# Substitutions in a nanobody designed against a bacterial DUF433-containing protein

Target, a bacterial protein containing DUF433: MQFEDYFYFFEDEIRLKGHRIWIDDVVNYYHQGYSPEQIASEFPGLKLEVLYATIAYYLHNQAQIDAYITQLKAWRERQYQTARTNSMMHRLRERVQRSP

Starting binder, a 122-residue nanobody (VHH): QVQLVESGGGSVQPGESLRLSCQASGRLSSIKVVAWYRQAPGKQRELVARIRSSGDIAYGDSAWGRFTISRDNTRNTVYLQMTSLNVEDTAVYYCNGFRLDVSGGPTLLEYWGRGTQVTVSS

Computed backbone of the complex, before any changes:
């Protein structure tokens, strides 16, 4: 069994298999100094095996996952800003219907 | 290994149309997000359009109502159909994609094409 067996890798996301929890959610708590047991208490229904596998995977690939989380945050910010701009500009630029 | 190569740029007059192509050297399905960006001289690179492998599409304000993004996995190509072009659309257009590689640990691999020039002038 490989660490990767505990995750769904979908597009740019890494989700804990069987849960609606992403690796960056777990890592963020870990960075705040939460113990594994404290992290488990934040996610009702999270299997302890999955949590410990997630932390082990993170520690084994710490530099890569920290870089991934940084890139993911930057990418999400670009998409969020684009969506806000689209809404604002669309409302301000009301399309004028052309008549023949 | 995946390389993205843009084509279809050129010089046109206001009101005309162009279709840009972004061809992948590997299987396009291995790239999970494909986007078009553009950069005019002295300006920041801005999102024009994106299409996910799921088919989800988003457009930047500059493209809304005028441009259409599509993908053809059998030709390993993503297209940007541009209509009603104006002088403000003059820029270098770049193809961009992401792939999550998990071999040897998770790495978000980003790919950029070299760009194709679009010039709109009377």
């Amino acid at each position: 069994m490989q660490f990767e067996d505990y995750f769904y890798f979908f597009e740019d996301e890494i989700r804990l298999k069987g849960h609606r929890i992403w690796i960056d959610d777990v890592v963020n708590y870990y960075h705040q100094g939460y113990s594994p047991e404290q992290i488990a208490s934040e996610f009702p229904g999270l299997k302890l095996e999955v949590l410990y596998a997630t932390i082990a995977y993170y520690l084994h690939n710490q530099a890569q996952i920290d870089a991934y989380i940084t890139q993911l945050k930057a990418w999400r910010e670009r998409q969020y800003q684009t969506a806000r701009t689209n809404s604002m500009m669309h409302r301000l630029r009301e399309r004028v219907q052309r008549s023949p | 290994q995946v390389q993205l190569v843009e084509s279809g740029g050129g010089s046109v007059q206001p009101g005309e149309s162009l279709r840009l192509s972004c061809q992948a050297s590997g299987r396009l399905s291995s790239i999970k997000v494909v986007a078009w960006y553009r950069q005019a001289p002295g300006k920041q690179r801005e999102l024009v359009a994106r299409i996910r492998s799921s088919g989800d599409i988003a457009y930047g304000d500059s493209a809304w109502g005028r441009f259409t993004i599509s993908r053809d996995n059998t030709r390993n190509t993503v297209y940007l159909q541009m209509t009603s072009l104006n002088v403000e659309d003059t820029a270098v257009y770049y193809c961009n994609g992401f792939r999550l590689d998990v071999s040897g640990g998770p790495t978000l691999l980003e790919y950029w094409g070299r760009g194709t020039q679009v010039t709109v002038s009377s």

The site combines a target segment running from F9 to I14, which includes the acidic loop residues E11 and D12, with a helical surface bearing Q64, Y68, Q71, W75 and R78. In the starting model, the binder's CDR1 and CDR2 meet the acidic loop, CDR3 lies across the helical surface and nearby strands, and framework residues reach target R78 and T82. Numbering is sequential along each chain and follows no antibody scheme.

All structures and binding changes described here are computed by a structure prediction model, not measured.

## Round 1: G104F

Binder G104, in CDR3, makes a backbone hydrogen bond to target Q64. Carrying G104F, the binder is predicted to bind like the running best, here the starting design, which is retained. The hydrogen bond persists and the ring finds no partner, although binder L47 gains a backbone hydrogen bond to target T82. A contact made through the main chain probably depends little on the side chain.

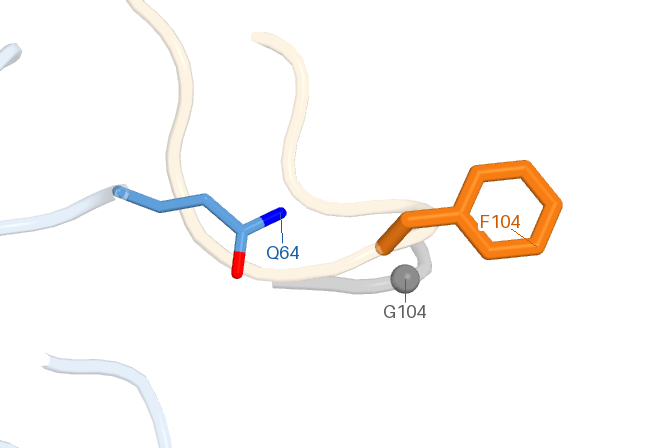
G104F beside target Q64, with the old side chain in gray, the new one in orange and target residues in blue. Here and below, any dashes link polar atoms that lie close in one sampled model; some don't hold up in repeat predictions, and the text doesn't count them.

## Round 2: G105Y

The neighboring binder residue, G105, only grazes target Y57, N61 and Q64. With G105Y in place, predicted binding is far weaker than for the running best, and glycine stays. The variant cannot be placed reliably on the target, so its contacts offer no explanation. The loop may depend on glycine's small size or backbone freedom.

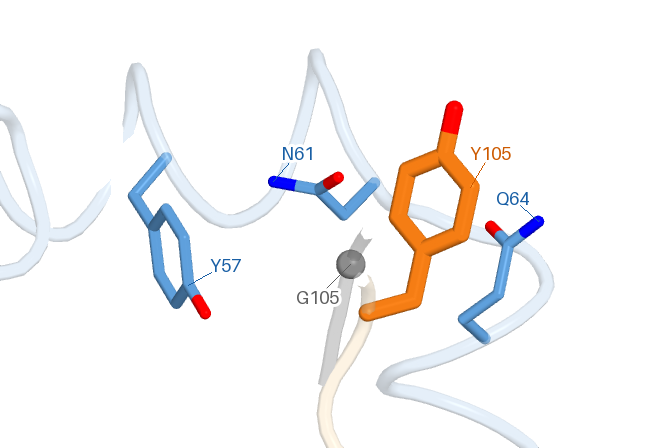
G105Y with target Y57, N61 and Q64.

## Round 3: F98L

Binder F98, in CDR3, rests against target W75. The predicted result of F98L is improved binding, and the variant becomes the running best. Leucine keeps the W75 contact and also touches target D12, while the pose shifts and binder L108 reaches target L72. A smaller, nonaromatic hydrophobic side chain may let CDR3 settle more closely against the helix.

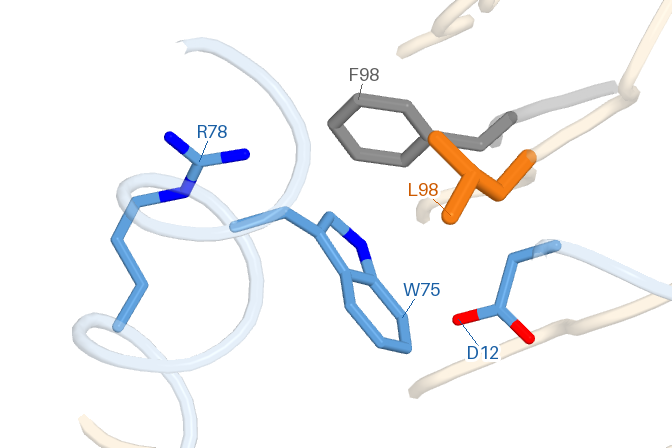
F98L with target D12, W75 and R78.

## Round 4: V33I

Binder V33, in CDR1, contacts target D12 and W75. What V33I does, in the model, is boost binding, and it joins F98L in the running best. Isoleucine holds both contacts and extends to target E11; the pose shifts, and binder Y37 no longer lies against target R78. The added carbon plausibly fills space between the acidic loop and the tryptophan.

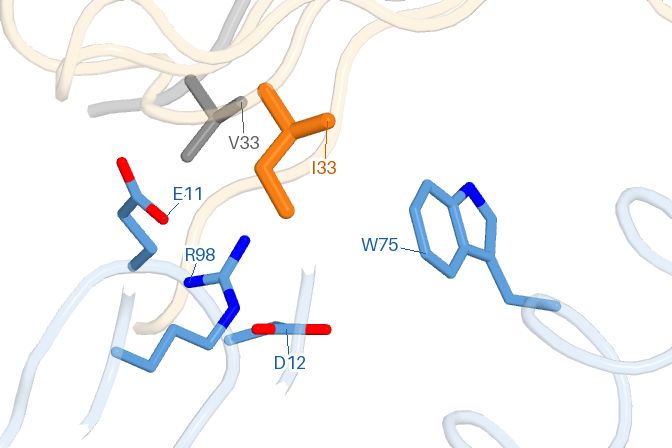
V33I with target E11, D12 and W75.

## Round 5: G105Y

G105Y is now made in the F98L/V33I background, where binder G105 lightly brushes target N61 and Q64. Carrying it, the binder is expected to bind worse than the running best, which stands. Tyrosine packs against both residues, but binder G104 loses its hydrogen bond to target Q64 and binder P106 leaves target N61. The ring seems to fit only by displacing its neighbors.

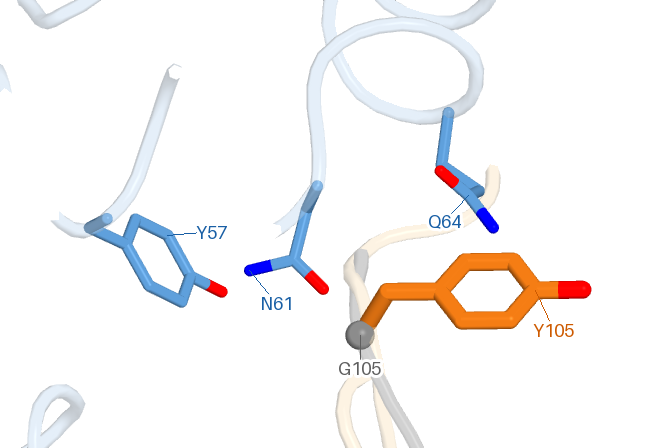
G105Y near target Y57, N61 and Q64.

## Round 6: E110V

Binder E110, in CDR3, forms a salt bridge with target R78. With E110V in place, modelled binding is weaker than for the running best, so glutamate is kept. Valine makes no lasting target contact, and binder L108 loses its backbone hydrogen bond to target Q71. The likely cost is the charge pair, which a short nonpolar side chain cannot replace.

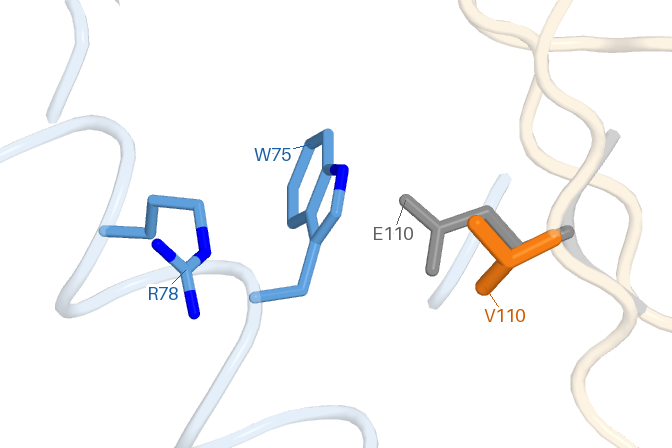
E110V with target W75 and R78.

## Round 7: V102I

Binder V102, in CDR3, lies against target F9. The computed result of V102I is essentially unaffected binding, and valine remains. Isoleucine touches the same ring and nothing new, suggesting that either branched hydrophobic residue is enough to cover this spot.

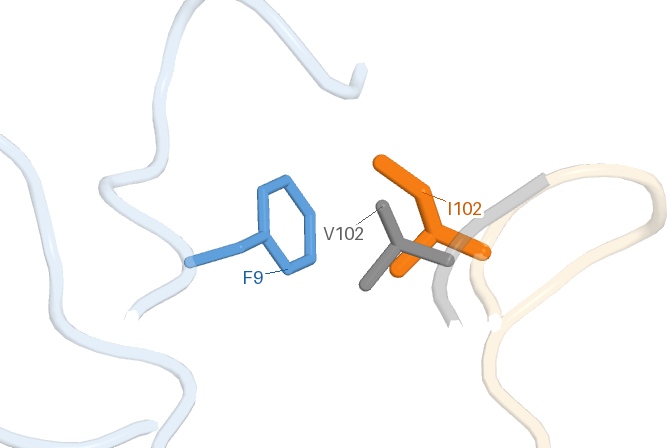
V102I with target F9.

## Round 8: T107F

Binder T107, in CDR3, hydrogen-bonds to target Q64. The predicted effect of T107F is to reduce binding, and it is not carried forward. Phenylalanine loses that bond and only skims target Q71, while binder L47 loses its backbone bond to target T82. A useful hydroxyl appears to have been traded for a ring with little to pack against.

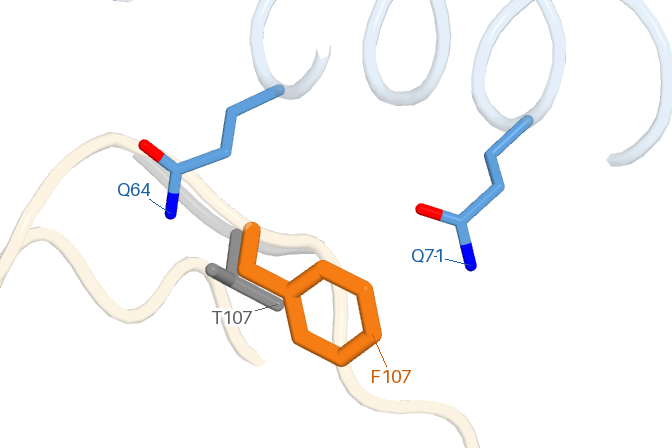
T107F with target Q64 and Q71.

## Round 9: I33G

Binder I33 spans target E11, D12 and W75. Carrying I33G, the binder is predicted to bind far worse than the running best, and isoleucine stays. Glycine retains only a marginal contact with W75. Removing the side chain probably leaves a cavity, for which a new salt bridge between binder R52 and target E13 does not compensate.

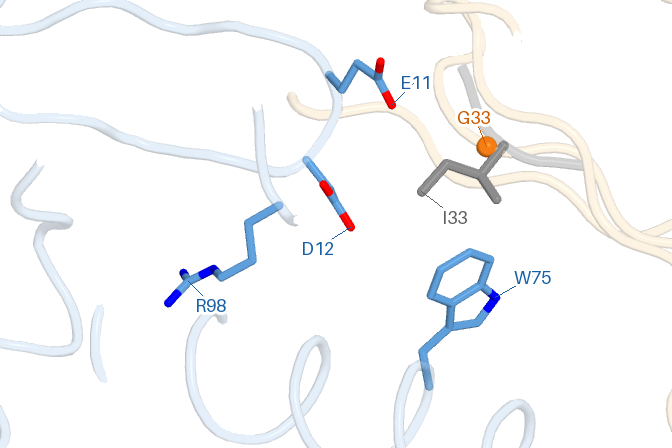
I33G with target E11, D12 and W75.

## Round 10: L98K

In the running best, binder L98 packs against target W75. With L98K in place, computed binding is weaker, and leucine is retained. Lysine still touches W75 and forms a salt bridge with target D12, but the pose shifts: binder I33 leaves target W75, and binder L108 leaves target Y68. The charge pair may not repay the lost packing and the cost of stripping water from a charged group.

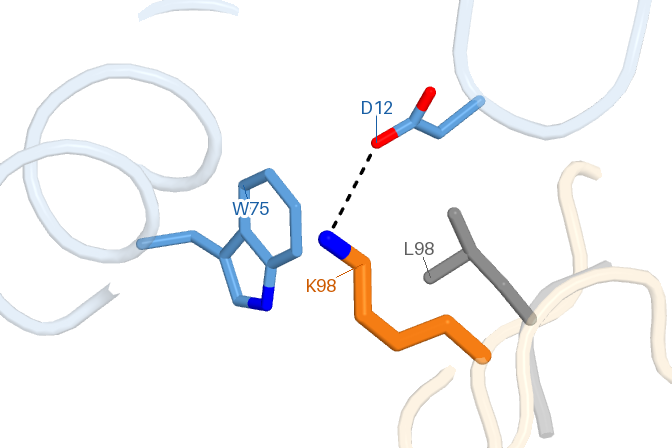
L98K with target D12 and W75.

## Round 11: L108I

Binder L108, in CDR3, sits among target D12, Y68, Q71 and L72, with a backbone hydrogen bond to Q71. The predicted result of L108I is much poorer binding, so leucine stays. Isoleucine still touches the three helical residues but loses D12 and the hydrogen bond. Binder I33 also parts from target E11, and binder L100 from target F9. Since the two side chains are isomers, shape is the probable cause: branching next to the backbone may alter how the loop sits.

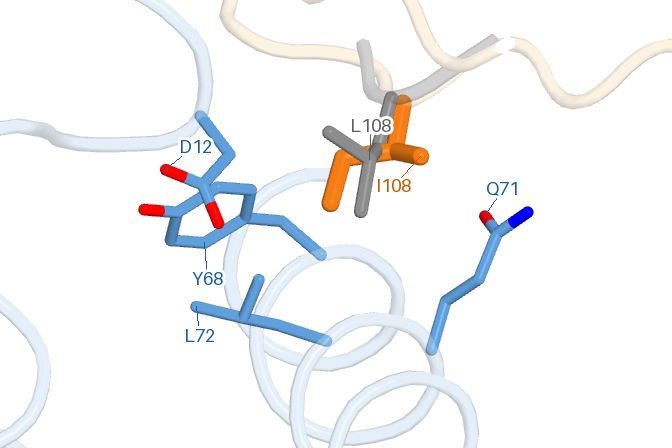
L108I with target D12, Y68, Q71 and L72.

## Round 12: L98R

Binder L98, resting on target W75, is next replaced by arginine. What L98R does, in the model, is reduce binding, and the running best is unchanged. Like lysine, arginine keeps W75 and pairs with target D12. Binder L100 gains target I14, but framework residues L47 and D61 lose contact with target T82 and N86, respectively. Both results suggest that a compact nonpolar residue suits this position better than a long cation, despite the nearby acid.

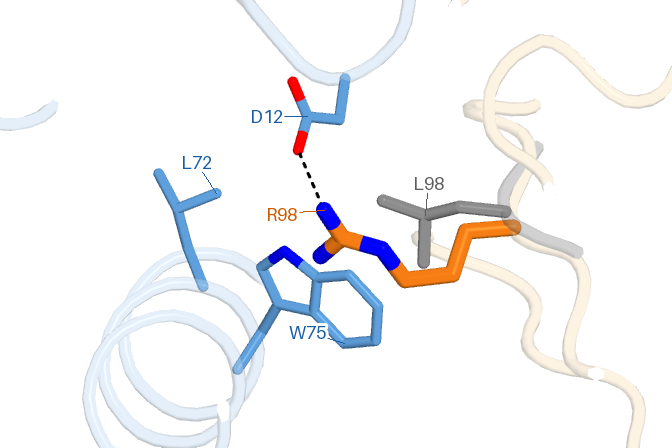
L98R with target D12, L72 and W75.

## Round 13: R52W

Binder R52, in CDR2, packs against target E11 and forms salt bridges with both E11 and D12. Carrying R52W, the binder is expected to bind worse than the running best, and arginine is kept. Tryptophan preserves the packing but neither salt bridge, and the pose shifts. From this position, the acidic loop appears to favor positive charge over bulk alone.

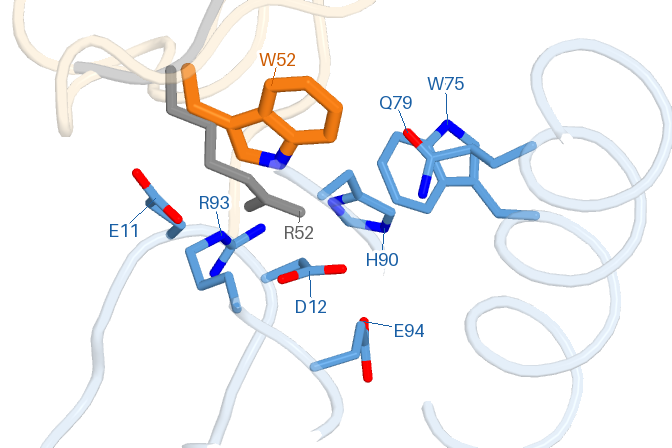
R52W with surrounding target residues, including E11, D12, W75 and E94.

## Round 14: I33W

Binder I33, in contact with target E11, D12 and W75, is changed to tryptophan. With I33W in place, predicted binding is far weaker than for the running best, which stands. The indole hydrogen-bonds to target D12 and touches D12 and W75, but no longer E11. Binder L47 and L100 lose target T82 and F9, respectively. Taken with valine and glycine, this points to a space that isoleucine fills and tryptophan overfills.

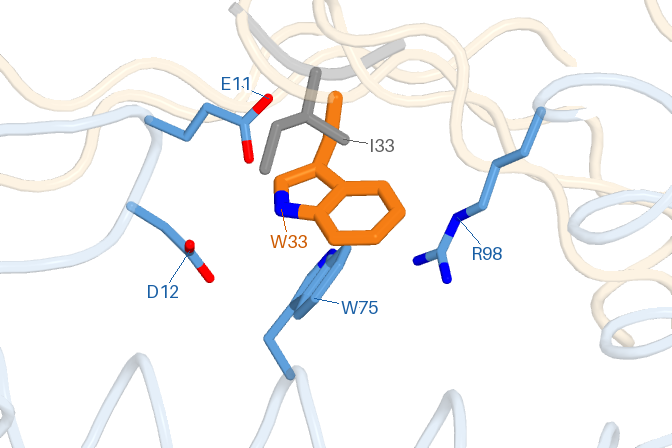
I33W with target E11, D12 and W75.

## Round 15: L108F

Binder L108 contacts target D12, Y68, Q71 and L72. The modelled result of L108F is much poorer binding, and leucine again remains. Phenylalanine touches all of these and target W75, but the backbone bond to Q71 disappears, and binder L100 exchanges target F9 and D12 for I14. The larger ring probably rearranges the packing around it, so touching more of the target need not mean a better fit.

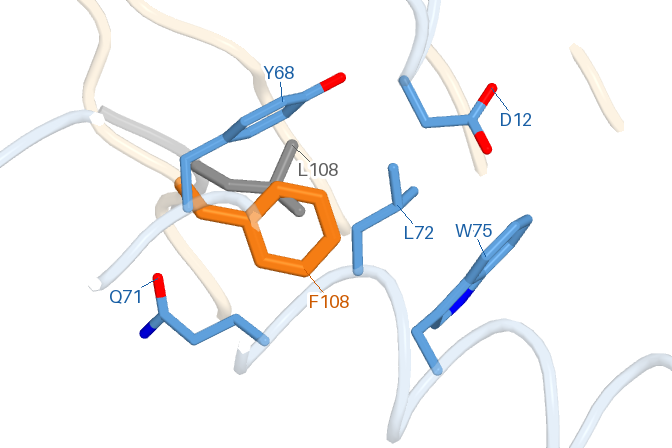
L108F with target D12, Y68, Q71, L72 and W75.

## Round 16: N96L

Binder N96, at the base of CDR3, hydrogen-bonds to target W75. The predicted effect of N96L is to reduce binding, so asparagine is retained. Leucine replaces the bond with nonpolar contact, the pose shifts, and binder L100 loses target D12, among other changes. The target tryptophan seems to benefit from a polar partner here, presumably for its indole NH.

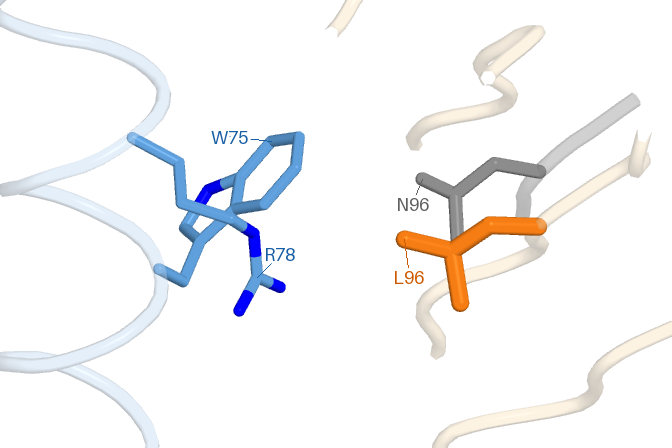
N96L with target W75 and R78.

## Round 17: L98P

Binder L98, which lies against target W75, is changed to proline. Carrying L98P, the binder is predicted to bind far worse than the running best, and the substitution is dropped. No dependable pose emerges from which to read contacts. Proline restricts the backbone and lacks an amide hydrogen, so it may distort the start of CDR3.

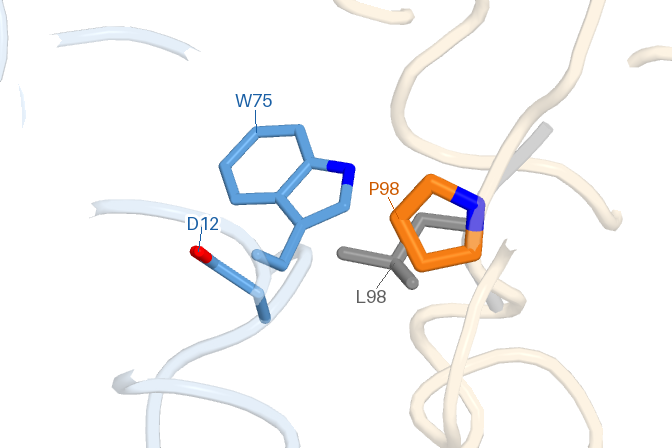
L98P laid onto the earlier design's pose, with target D12 and W75.

## Round 18: A58L

Binder A58, in CDR2, scarcely reaches target H90. With A58L in place, predicted binding is stronger than for the running best, and the substitution is kept. Leucine packs against target Y80, A83 and H90, while binder D61 gains contact with target A83 and a hydrogen bond to the backbone of target R84. Some interactions are lost, including the bond from binder L108 to target Q71, and binder R52 approaches the like-charged target R76. Covering a largely unused, partly aromatic patch probably outweighs these costs.

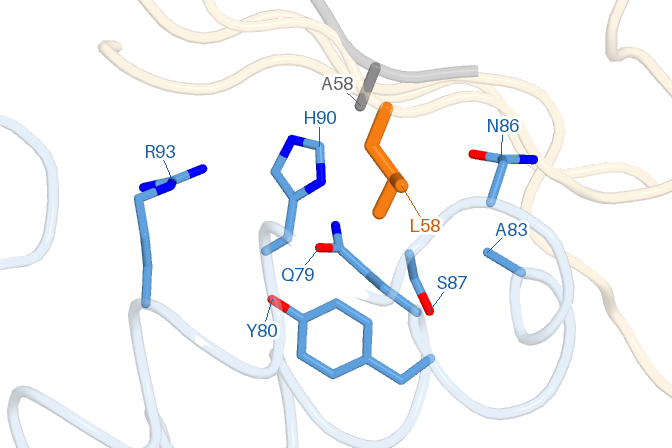
A58L with surrounding target residues, including Y80, A83 and H90.

## The final design

The best design overall is V33I/A58L/F98L, which is predicted to bind far better than the starting nanobody.

Final sequence: QVQLVESGGGSVQPGESLRLSCQASGRLSSIKIVAWYRQAPGKQRELVARIRSSGDILYGDSAWGRFTISRDNTRNTVYLQMTSLNVEDTAVYYCNGLRLDVSGGPTLLEYWGRGTQVTVSS

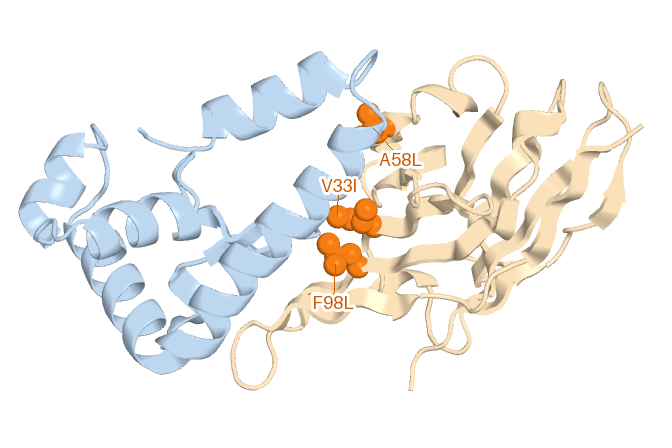
The final complex, with the target in pale blue, the binder in pale orange and the side chains that differ from the start as orange spheres.

## What this target wants from a binder

The predictions favor medium-sized aliphatic side chains closely matched to the available space. Binder I33 bridges the target's acidic loop and W75, binder L98 also rests on W75, and binder L108 fits against target Y68, Q71 and L72. Binder L58 extends the interface onto target Y80, A83 and H90.

Around this packing, the predictions favor keeping the binder's polar partners: positive R52 for target E11 and D12, negative E110 for target R78, and hydrogen-bonding N96 and T107 for target W75 and Q64, respectively. A hydrophobic replacement at each weakens predicted binding. Added bulk in the form of V102I or G104F is tolerated without benefit.

The models argue against glycine or tryptophan at binder position 33, positive charge or proline at 98, tyrosine in place of glycine at 105, and isoleucine or phenylalanine at 108. Several of these make an attractive new contact while disturbing others, so a substitution is best judged by its predicted effect on the whole interface.